# Side-chain swaps in a minibinder for an actinomycete exonuclease domain

The starting design is a 77-residue minibinder modelled against an exonuclease domain-containing protein from Actinomycetes. Nothing here is measured: structures and binding effects alike are computed predictions.

Target: MADQNAPWTAFRYAVADVEGNGQRPPDLVELAIVLIDDGVIGAPLTWLVKPPSPITPLARRIHGISNEQVASAPPAAEYAAEIGAILEDTIFVAHNAHVDLGVLTRELRGFQPAIVIDTLKLARHRLPGRSSYKLSLLAEELKLATDMPAGSKPHRAAYDALACARLLAHLADGAELADLLNDAKTTSCEGSPDDAAPTLF

Starting binder: MSLEDAIEAYNLTRRREGGRRRARVYIRTYRPEDAEPLARELLRANGVDPSEIESIEVSDSFGGPLSFMSIFEVVLR

Modelled complex:
């Protein structure tokens, strides 16, 4: 475990966000991965997926993806090997990570990240006393949504994954990986339901 | 072939492994054979002079109905 006492920038991270079809449980519609390596945040990689059940009107209103847009997209299983290769040797990161983990575990054969950082929990620990830890509000307050790719918008996977990656880098400044793992282990129920609201589910 | 022919975003990472600088390039194209020229263009666009590239090799390539994802391992001088 000597590696975990290294600066956080010595490790590779895959920051993910998912959008679902609004079913219960939700099926994958869109995935974005933003890689962080040597502390450098990369451009989003995205996948559009045809879910086995239609996108509900409520889900569409949140993320803007229609059933027509995904009609010719591959199902999630066709991407499993590609996504697995991209995730190799990465620390999995997501905001309110149990949501993303749930979808990806069900949809992607062999998806089982060894190390997970939940930026919601990390933010609660490192930025105490806020009224909300929603990603959109943290990104606005900390000015993490500047220079977003043209045409991107909140509640799309690429936008939210990039905002989450920037949040991680902000929270992790000057830290070792071990510190991030300890600070993200806070299992408090002190946050409001709004803090934990999934991106679309 | 230009970067606008790539369908999706890409990533360039740099770190030392075994005493050498390395980069990894993720690029999506309509055809897998278009990927290496675009990866070289991406490296140049990100400040990597072509003379710095000791080797560039595809480590993985994944085909789908719409496109191919290619992953290149790059060794820099």
């Amino acid at each position: 475990m000597a590696d975990q006492n290294a600066p956080w920038t010595a490790f590779r991270y895959a920051v993910a966000d998912v959008e679902g079809n609004g079913q219960r449980p939700p099926d994958l519609v869109e995935l974005a991965i933003v890689l962080i390596d040597d502390g450098v945040i990369g451009a989003p990689l995205t996948w559009l997926v045809k879910p086995p059940s239609p996108i509900t009107p409520l889900a569409r209103r949140i993320h803007g993806i229609s059933n027509e847009q995904v009609a010719s997209a591959p199902p999630a299983a066709e991407y499993a090997a590609e996504i697995g290769a991209i995730l190799e040797d990465t620390i999995f990161v997501a905001h309110n990570a149990h949501v993303d983990l749930g979808v990806l575990t069900r949809e992607l054969r062999g998806f089982q990240p060894a190390i997970v950082i939940d930026t919601l929990k990390l933010a609660r620990h490192r930025l105490p006393g806020r009224s909300s830890y929603k990603l959109s509000l943290l990104a606005e307050e900390l000015k993490l949504a500047t220079d977003m790719p043209a045409g991107s918008k909140p509640h799309r996977a690429a936008y939210d994954a990039l905002a989450c990656a920037r949040l991680l880098a902000h929270l992790a400044d000057g830290a070792e990986l071990a510190d991030l793992l300890n600070d993200a282990k806070t299992t408090s129920c002190e946050g409001s339901p709004d803090d934990a609201a999934p991106t679309l589910f | 072939m230009s970067l606008e022919d790539a369908i999706e975003a890409y990533n360039l990472t740099r770190r030392r492994e075994g005493g050498r600088r390395r980069a990894r390039v993720y690029i999506r194209t309509y055809r897998p054979e278009d990927a290496e020229p675009l990866a070289r263009e991406l490296l140049r666009a990100n400040g990597v002079d072509p003379s710095e590239i000791e080797s560039i090799e595809v480590s993985d390539s994944f085909g789908g109905p719409l496109s191919f994802m290619s992953i290149f391992e790059v060794v820099l001088r």

The binder's first strand runs along target Leu35, Asp37, Ala43 and Thr46. From its second strand, Tyr26 touches target Leu35 and Ile86 and hydrogen-bonds to Arg12, while Arg28 reaches target Thr46 and Glu82. Binder Phe62 and Met69 rest on the target helix around Glu82, and binder Pro65 meets target Pro74.

Every swap is in the binder, and each mutant is built from and compared with the best design so far.

## Ala9Met and Arg28Pro

Could Ala9Met with Arg28Pro boost affinity? No, predicted binding falls, and the mutant has no reliable pose.

Binder Ala9 sits against target Ala43, where methionine may be too bulky. Proline cannot reproduce Arg28's salt bridge to target Glu82 or its hydrogen bond to the Thr46 backbone, and it tends to disrupt strands.

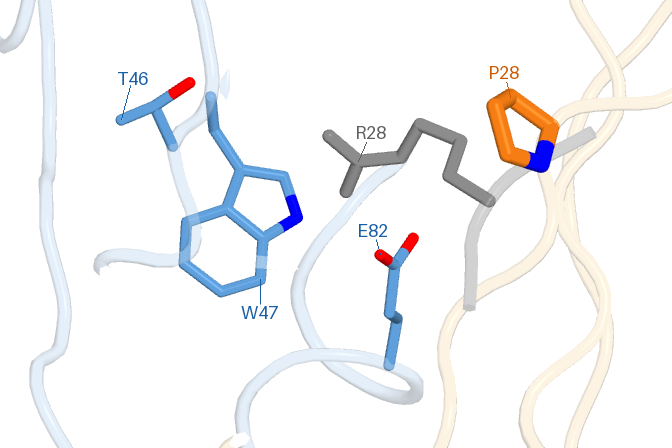
Arg28Pro overlaid on the earlier pose near target Thr46, Trp47 and Glu82, with the old side chain gray, the new one orange and target residues blue. Throughout, dashed lines are the polar contacts of just the one model drawn; a bond that most other predictions lack is treated as absent in the text.

## Tyr10Glu, Arg28Gln and Phe62Arg

Are Tyr10Glu, Arg28Gln and Phe62Arg predicted to strengthen or weaken binding? To weaken it greatly, leaving the placement uncertain.

Binder Tyr10 only grazes target Ala43 and Leu45, so the other swaps look more suspect. Glutamine lacks the charge to pair with target Glu82, and arginine replaces the ring covering target Ala81, Glu82 and Ala85.

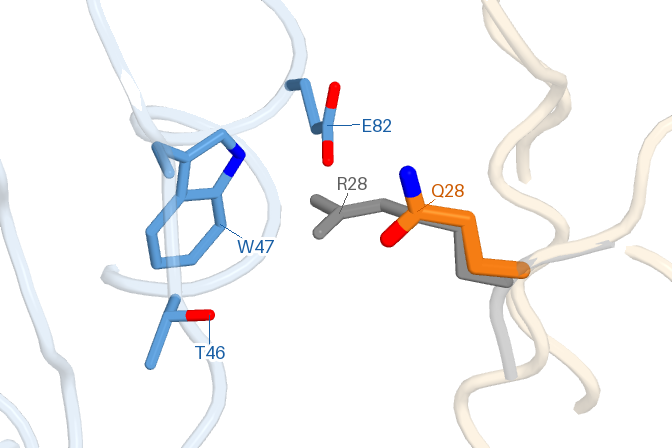
Arg28Gln overlaid on the earlier pose near target Thr46, Trp47 and Glu82.

## Tyr10Arg, Asn11Met and Arg24Leu

What verdict describes the predicted effect of Tyr10Arg, Asn11Met and Arg24Leu? Decline, and a steep one, with no dependable pose.

The first two swaps alter the strand where binder Asn11 touches target Leu35. The third removes a positive charge near target Arg12, which should ease repulsion. The contacts do not reveal what outweighs that.

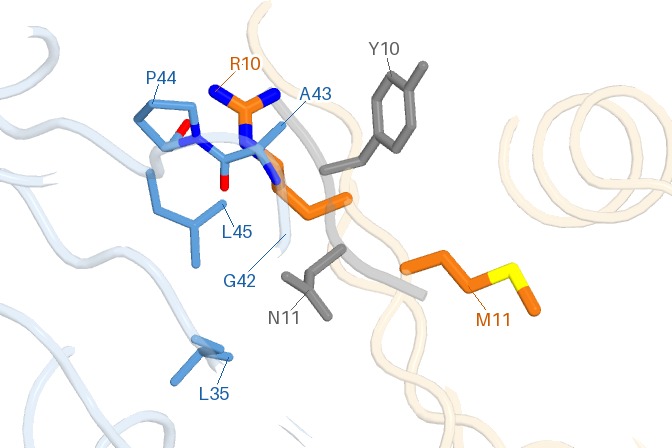
Tyr10Arg and Asn11Met overlaid on the earlier pose near target Leu35, Gly42, Ala43, Pro44 and Leu45.

## Ser59Arg and Pro65Tyr

Do Ser59Arg and Pro65Tyr weaken the interaction? No, it is predicted to tighten, and this mutant becomes the best design so far.

Binder Ser59 has no lasting contact, whereas the longer, positive arginine forms a salt bridge with target Glu88. Tyrosine keeps proline's contact with target Pro74 and extends to Ser72. Both plausibly help by widening the interface. Elsewhere, binder Asn11 and Arg15 gain hydrogen bonds to the target backbone, while Glu8 loses its bond to the backbone of target Thr46.

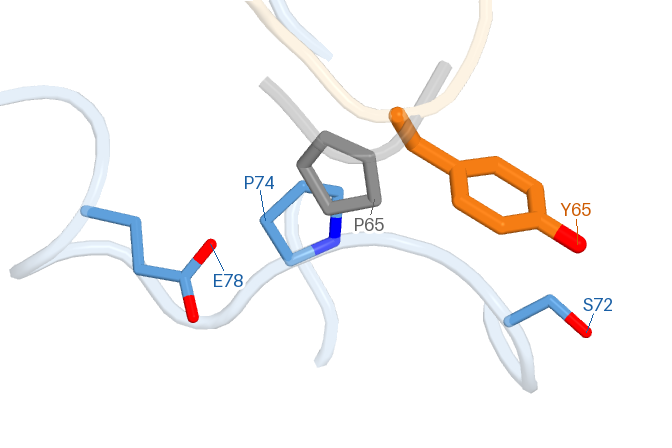
Pro65Tyr beside target Ser72, Pro74 and Glu78.

## Asn11Met and Arg24Asp

Are Asn11Met and Arg24Asp likely to hurt the interaction? Yes, badly: the prediction no longer settles on a pose.

Binder Asn11 lies against target Leu35, Gly42 and Leu45 and hydrogen-bonds to the Ala43 backbone. Aspartate at binder position 24 ought to complement target Arg12, but it forms strands poorly. This mutant and the earlier one carrying Asn11Met both also remove Arg24, so the effects cannot be separated.

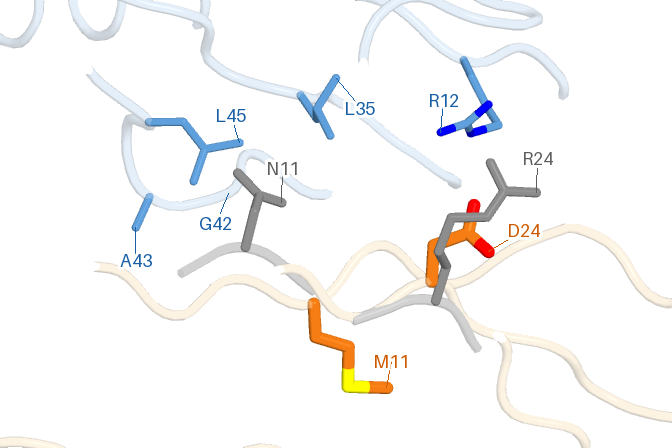
Asn11Met and Arg24Asp overlaid on the earlier pose near target Arg12, Leu35, Gly42, Ala43 and Leu45.

## Thr13Tyr and Met69Leu

Could Thr13Tyr with Met69Leu boost affinity? Yes, predicted binding improves, and both swaps carry forward.

Tyrosine gives up threonine's hydrogen bond to target Asp37, but bonds to the backbone of target Leu35 and Gly42 and extends its packing to Val40 and Gly42. Leucine keeps methionine's contact with target Glu82 and adds the hydrophobic Ile86. These gains seem to outweigh losses elsewhere, including binder Tyr26's contact with target Ile86.

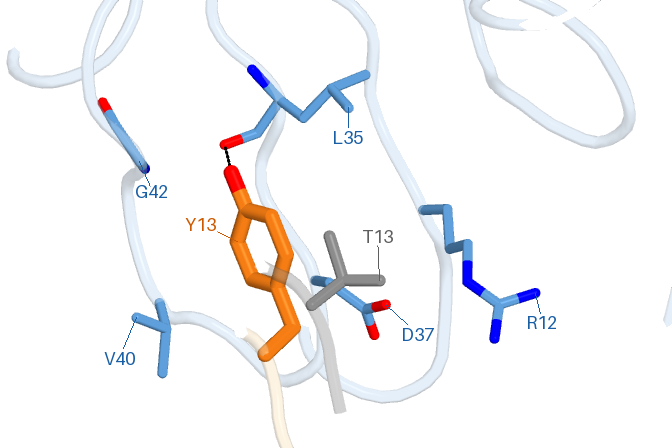
Thr13Tyr among target Arg12, Leu35, Asp37, Val40 and Gly42.

## Asn11Leu, Leu12Ala and Tyr30Arg

Are Asn11Leu, Leu12Ala and Tyr30Arg predicted to strengthen or weaken binding? To strengthen it, making this the best design so far.

Binder Leu11 drops asparagine's contacts with target Gly42 and Ala43, while the small Ala12 touches target Asp37, which leucine does not. Binder position 30 stays off the interface.

The first strand appears to reseat itself. Binder Tyr13 lets go of target Leu35 and Asp37, where binder Tyr10 now sits, and Glu8 hydrogen-bonds to both the backbone and side chain of target Thr46. This rearrangement may explain the gain better than any single new side chain.

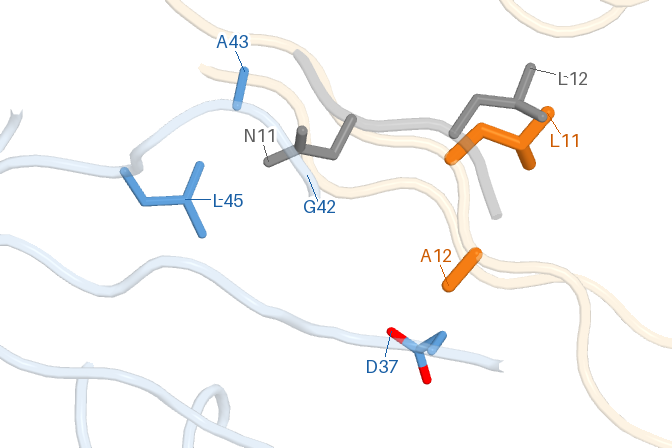
Asn11Leu and Leu12Ala near target Asp37, Gly42, Ala43 and Leu45.

## Arg14His, Arg59Lys and Phe62Tyr

What is the predicted effect of Arg14His, Arg59Lys and Phe62Tyr? Decline.

Histidine turns a like-charge encounter with target Arg12 into packing, lysine keeps the salt bridge to target Glu88, and tyrosine covers the same helix residues as phenylalanine. The contacts leave the loss unexplained.

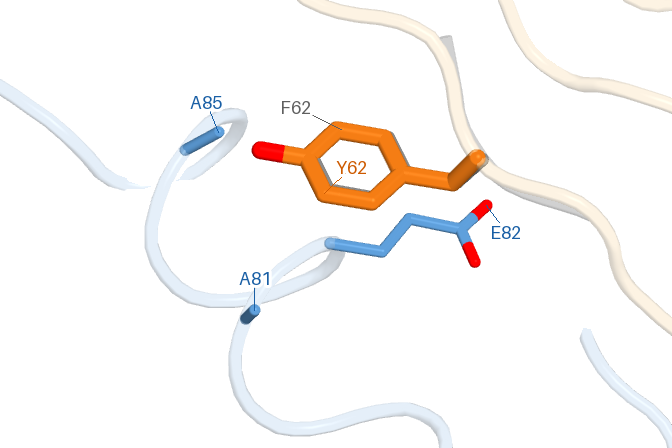
Phe62Tyr beside target Ala81, Glu82 and Ala85.

## Tyr10His and Tyr26Lys

Do Tyr10His and Tyr26Lys weaken the interaction? Yes, severely in the prediction, which yields no trustworthy pose.

Binder Tyr10 packs against target Leu35, Asp37 and Gly42 and hydrogen-bonds to Asp37. Binder Tyr26 covers target Leu35, Leu45 and Ile86 and bonds to Arg12. Histidine is smaller and more polar, and lysine brings charge to a greasy patch beside an arginine, so both probably fit poorly.

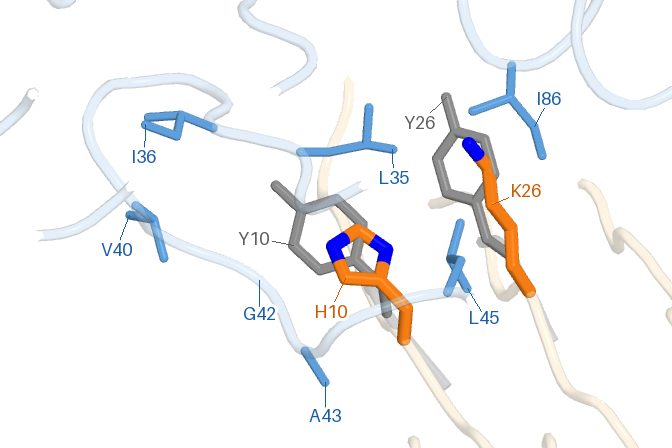
Tyr10His and Tyr26Lys near target Leu35, Ile36, Val40, Gly42, Ala43, Leu45 and Ile86.

## Arg14Lys, Arg28Tyr and Leu69Phe

Are Arg14Lys, Arg28Tyr and Leu69Phe likely to hurt the interaction? Yes, predicted binding drops sharply and the pose becomes uncertain.

Lysine preserves the positive charge near target Arg12. Tyrosine, like proline and glutamine before it, cannot make Arg28's salt bridge with target Glu82. Phenylalanine may also crowd the space leucine fills against target Glu82 and Ile86.

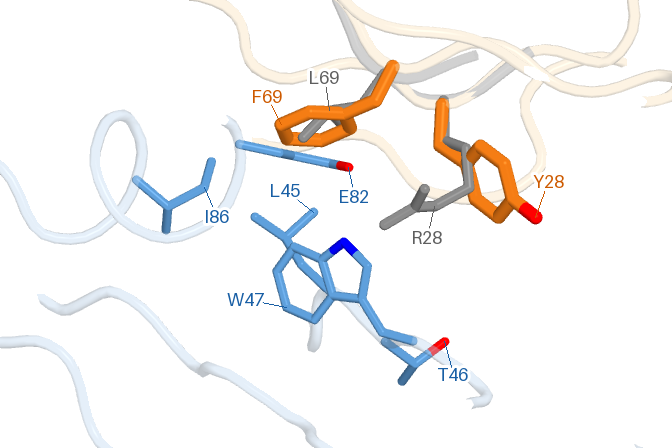
Arg28Tyr and Leu69Phe overlaid on the earlier pose near target Leu45, Thr46, Trp47, Glu82 and Ile86.

## Glu8Ala, Arg59Trp and Phe62Tyr

Could Glu8Ala, Arg59Trp and Phe62Tyr boost affinity? No, the mutant is predicted to bind far worse, with no secure placement.

Alanine has no side-chain partner to offer target Thr46, and tryptophan cannot form the salt bridge with target Glu88. Phe62Tyr also appears in an earlier, milder decline, so losing these polar anchors may account for the extra damage.

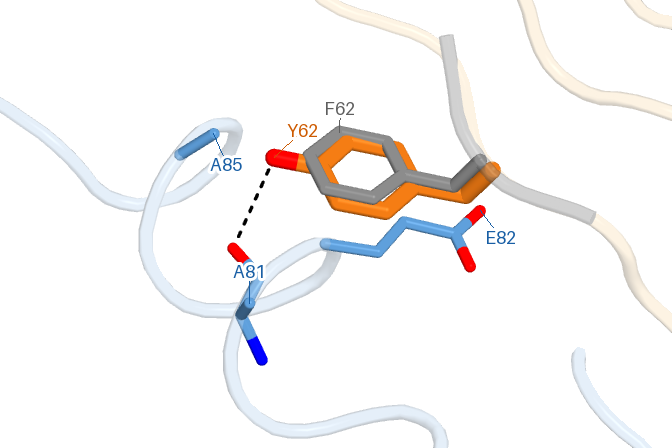
Phe62Tyr beside target Ala81, Glu82 and Ala85.

## Phe62Ile and Leu69Val

Are Phe62Ile and Leu69Val predicted to strengthen or weaken binding? To weaken it greatly, leaving no convincing pose.

Both swaps stay hydrophobic but shrink side chains that cover the target helix from Ala81 to Ile86. Isoleucine and valine branch close to the backbone and may not reach it, suggesting that shape matters as well as greasiness.

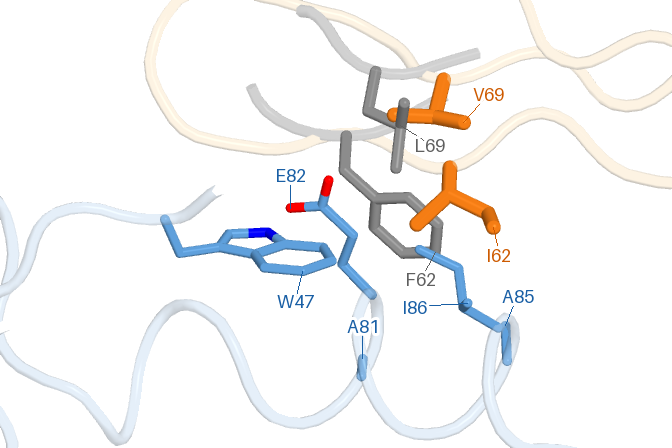
Phe62Ile and Leu69Val near target Trp47, Ala81, Glu82, Ala85 and Ile86.

## Tyr10Val, Arg59Tyr and Phe62His

What verdict sums up the predicted effect of Tyr10Val, Arg59Tyr and Phe62His? Decline, a large one, with the placement unresolved.

Valine lacks the ring and hydroxyl that binder Tyr10 presents to target Leu35 and Asp37. Tyrosine offers target Glu88 no charge, and histidine puts a polar ring over target Ala81 and Ala85. Any of the three could be responsible.

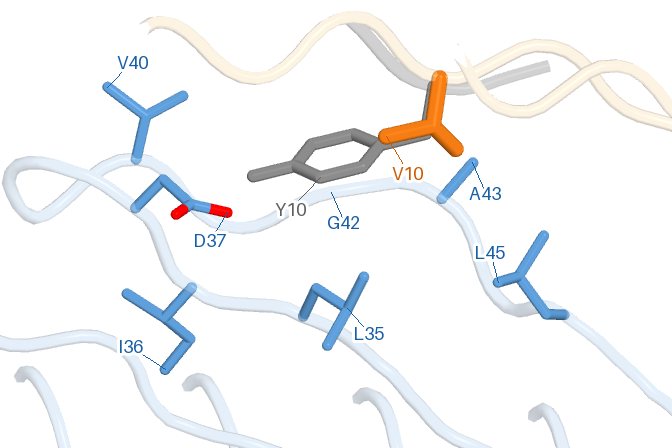
Tyr10Val overlaid on the earlier pose near target Leu35, Ile36, Asp37, Val40, Gly42, Ala43 and Leu45.

## Arg14Tyr and Tyr65Lys

Do Arg14Tyr and Tyr65Lys weaken the interaction? Yes, predicted binding falls.

Binder Tyr14 removes the like charge near target Arg12 but finds no stable contact. In the best design so far, Tyr65 spans target Leu48, Ser72, Ala73 and Pro74 and hydrogen-bonds to the backbone of target Gln69. Lysine merely brushes Ser72. Binder Leu66 picks up target Pro74, apparently too little to compensate, and binder Tyr10 loses its bond to the target's Asp37 backbone.

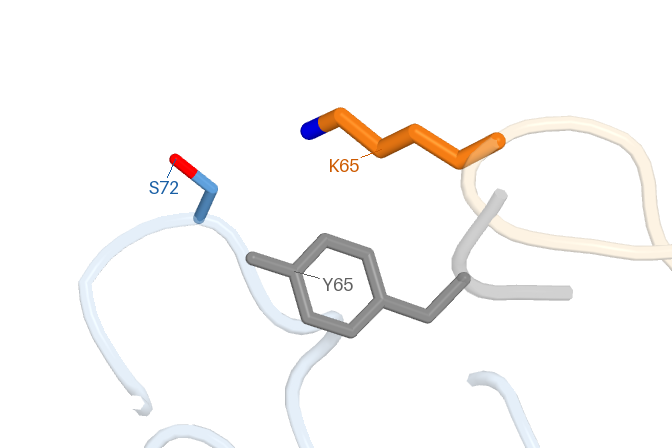
Tyr65Lys near target Ser72, with the earlier binder overlaid on the new pose.

## Ala12Tyr and Tyr65Phe

Are Ala12Tyr and Tyr65Phe likely to hurt the interaction? Yes, the predicted loss is large.

Phenylalanine keeps tyrosine's packing but loses the hydrogen bond to target Gln69, presumably for want of a hydroxyl. Binder Tyr12 touches target Arg12 as well as Asp37, yet its bulk may shift the binder, since Tyr26 leaves target Leu45. These modest changes only partly explain so large a drop.

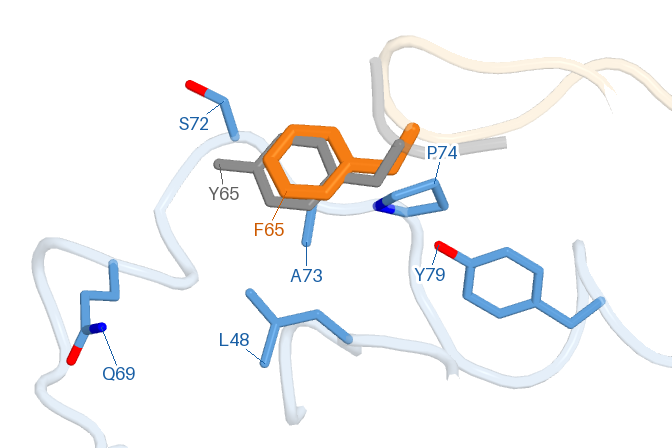
Tyr65Phe among target Leu48, Gln69, Ser72, Ala73, Pro74 and Tyr79.

## What this target wants

The best design overall carries Asn11Leu, Leu12Ala, Thr13Tyr, Tyr30Arg, Ser59Arg, Pro65Tyr and Met69Leu. It is predicted to bind far better than the start, with a confidently modelled interface.

Final binder: MSLEDAIEAYLAYRRREGGRRRARVYIRTRRPEDAEPLARELLRANGVDPSEIESIEVRDSFGGYLSFLSIFEVVLR

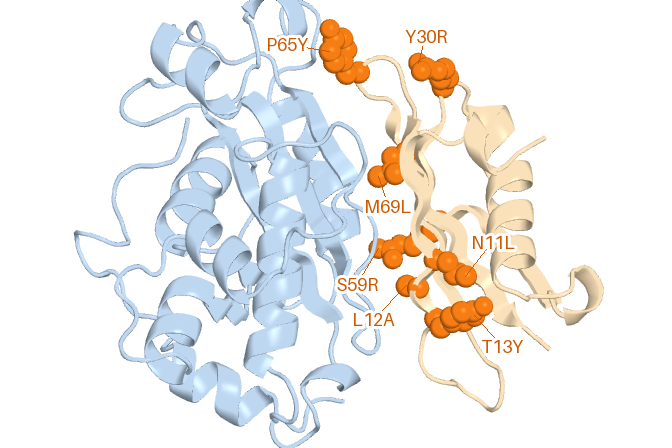
The final complex, with the target pale blue, the binder pale orange and side chains that differ from the start as orange spheres.

Because the swaps come in groups, each position's preference is an inference. The predictions favor binder tyrosines that both pack and hydrogen-bond: Tyr10 at target Leu35 and Asp37, Tyr26 between the target's hydrophobic patch and Arg12, and Tyr65 along the target loop from Ser72 to Pro74. They favor binder Phe62 and Leu69 as fitted hydrophobic cover for the target helix, with Arg28 and Arg59 pairing with its Glu82 and Glu88. On the binder's first strand, they favor Glu8 bonding to target Thr46 and a small residue at position 12 beside target Asp37.

The predictions argue against removing those charged anchors, shrinking the helix-facing side chains, or replacing those tyrosines with residues that keep only part of their chemistry. Binder Arg14 and Arg24 look awkward near target Arg12, yet no mutant that replaces either is predicted to bind better.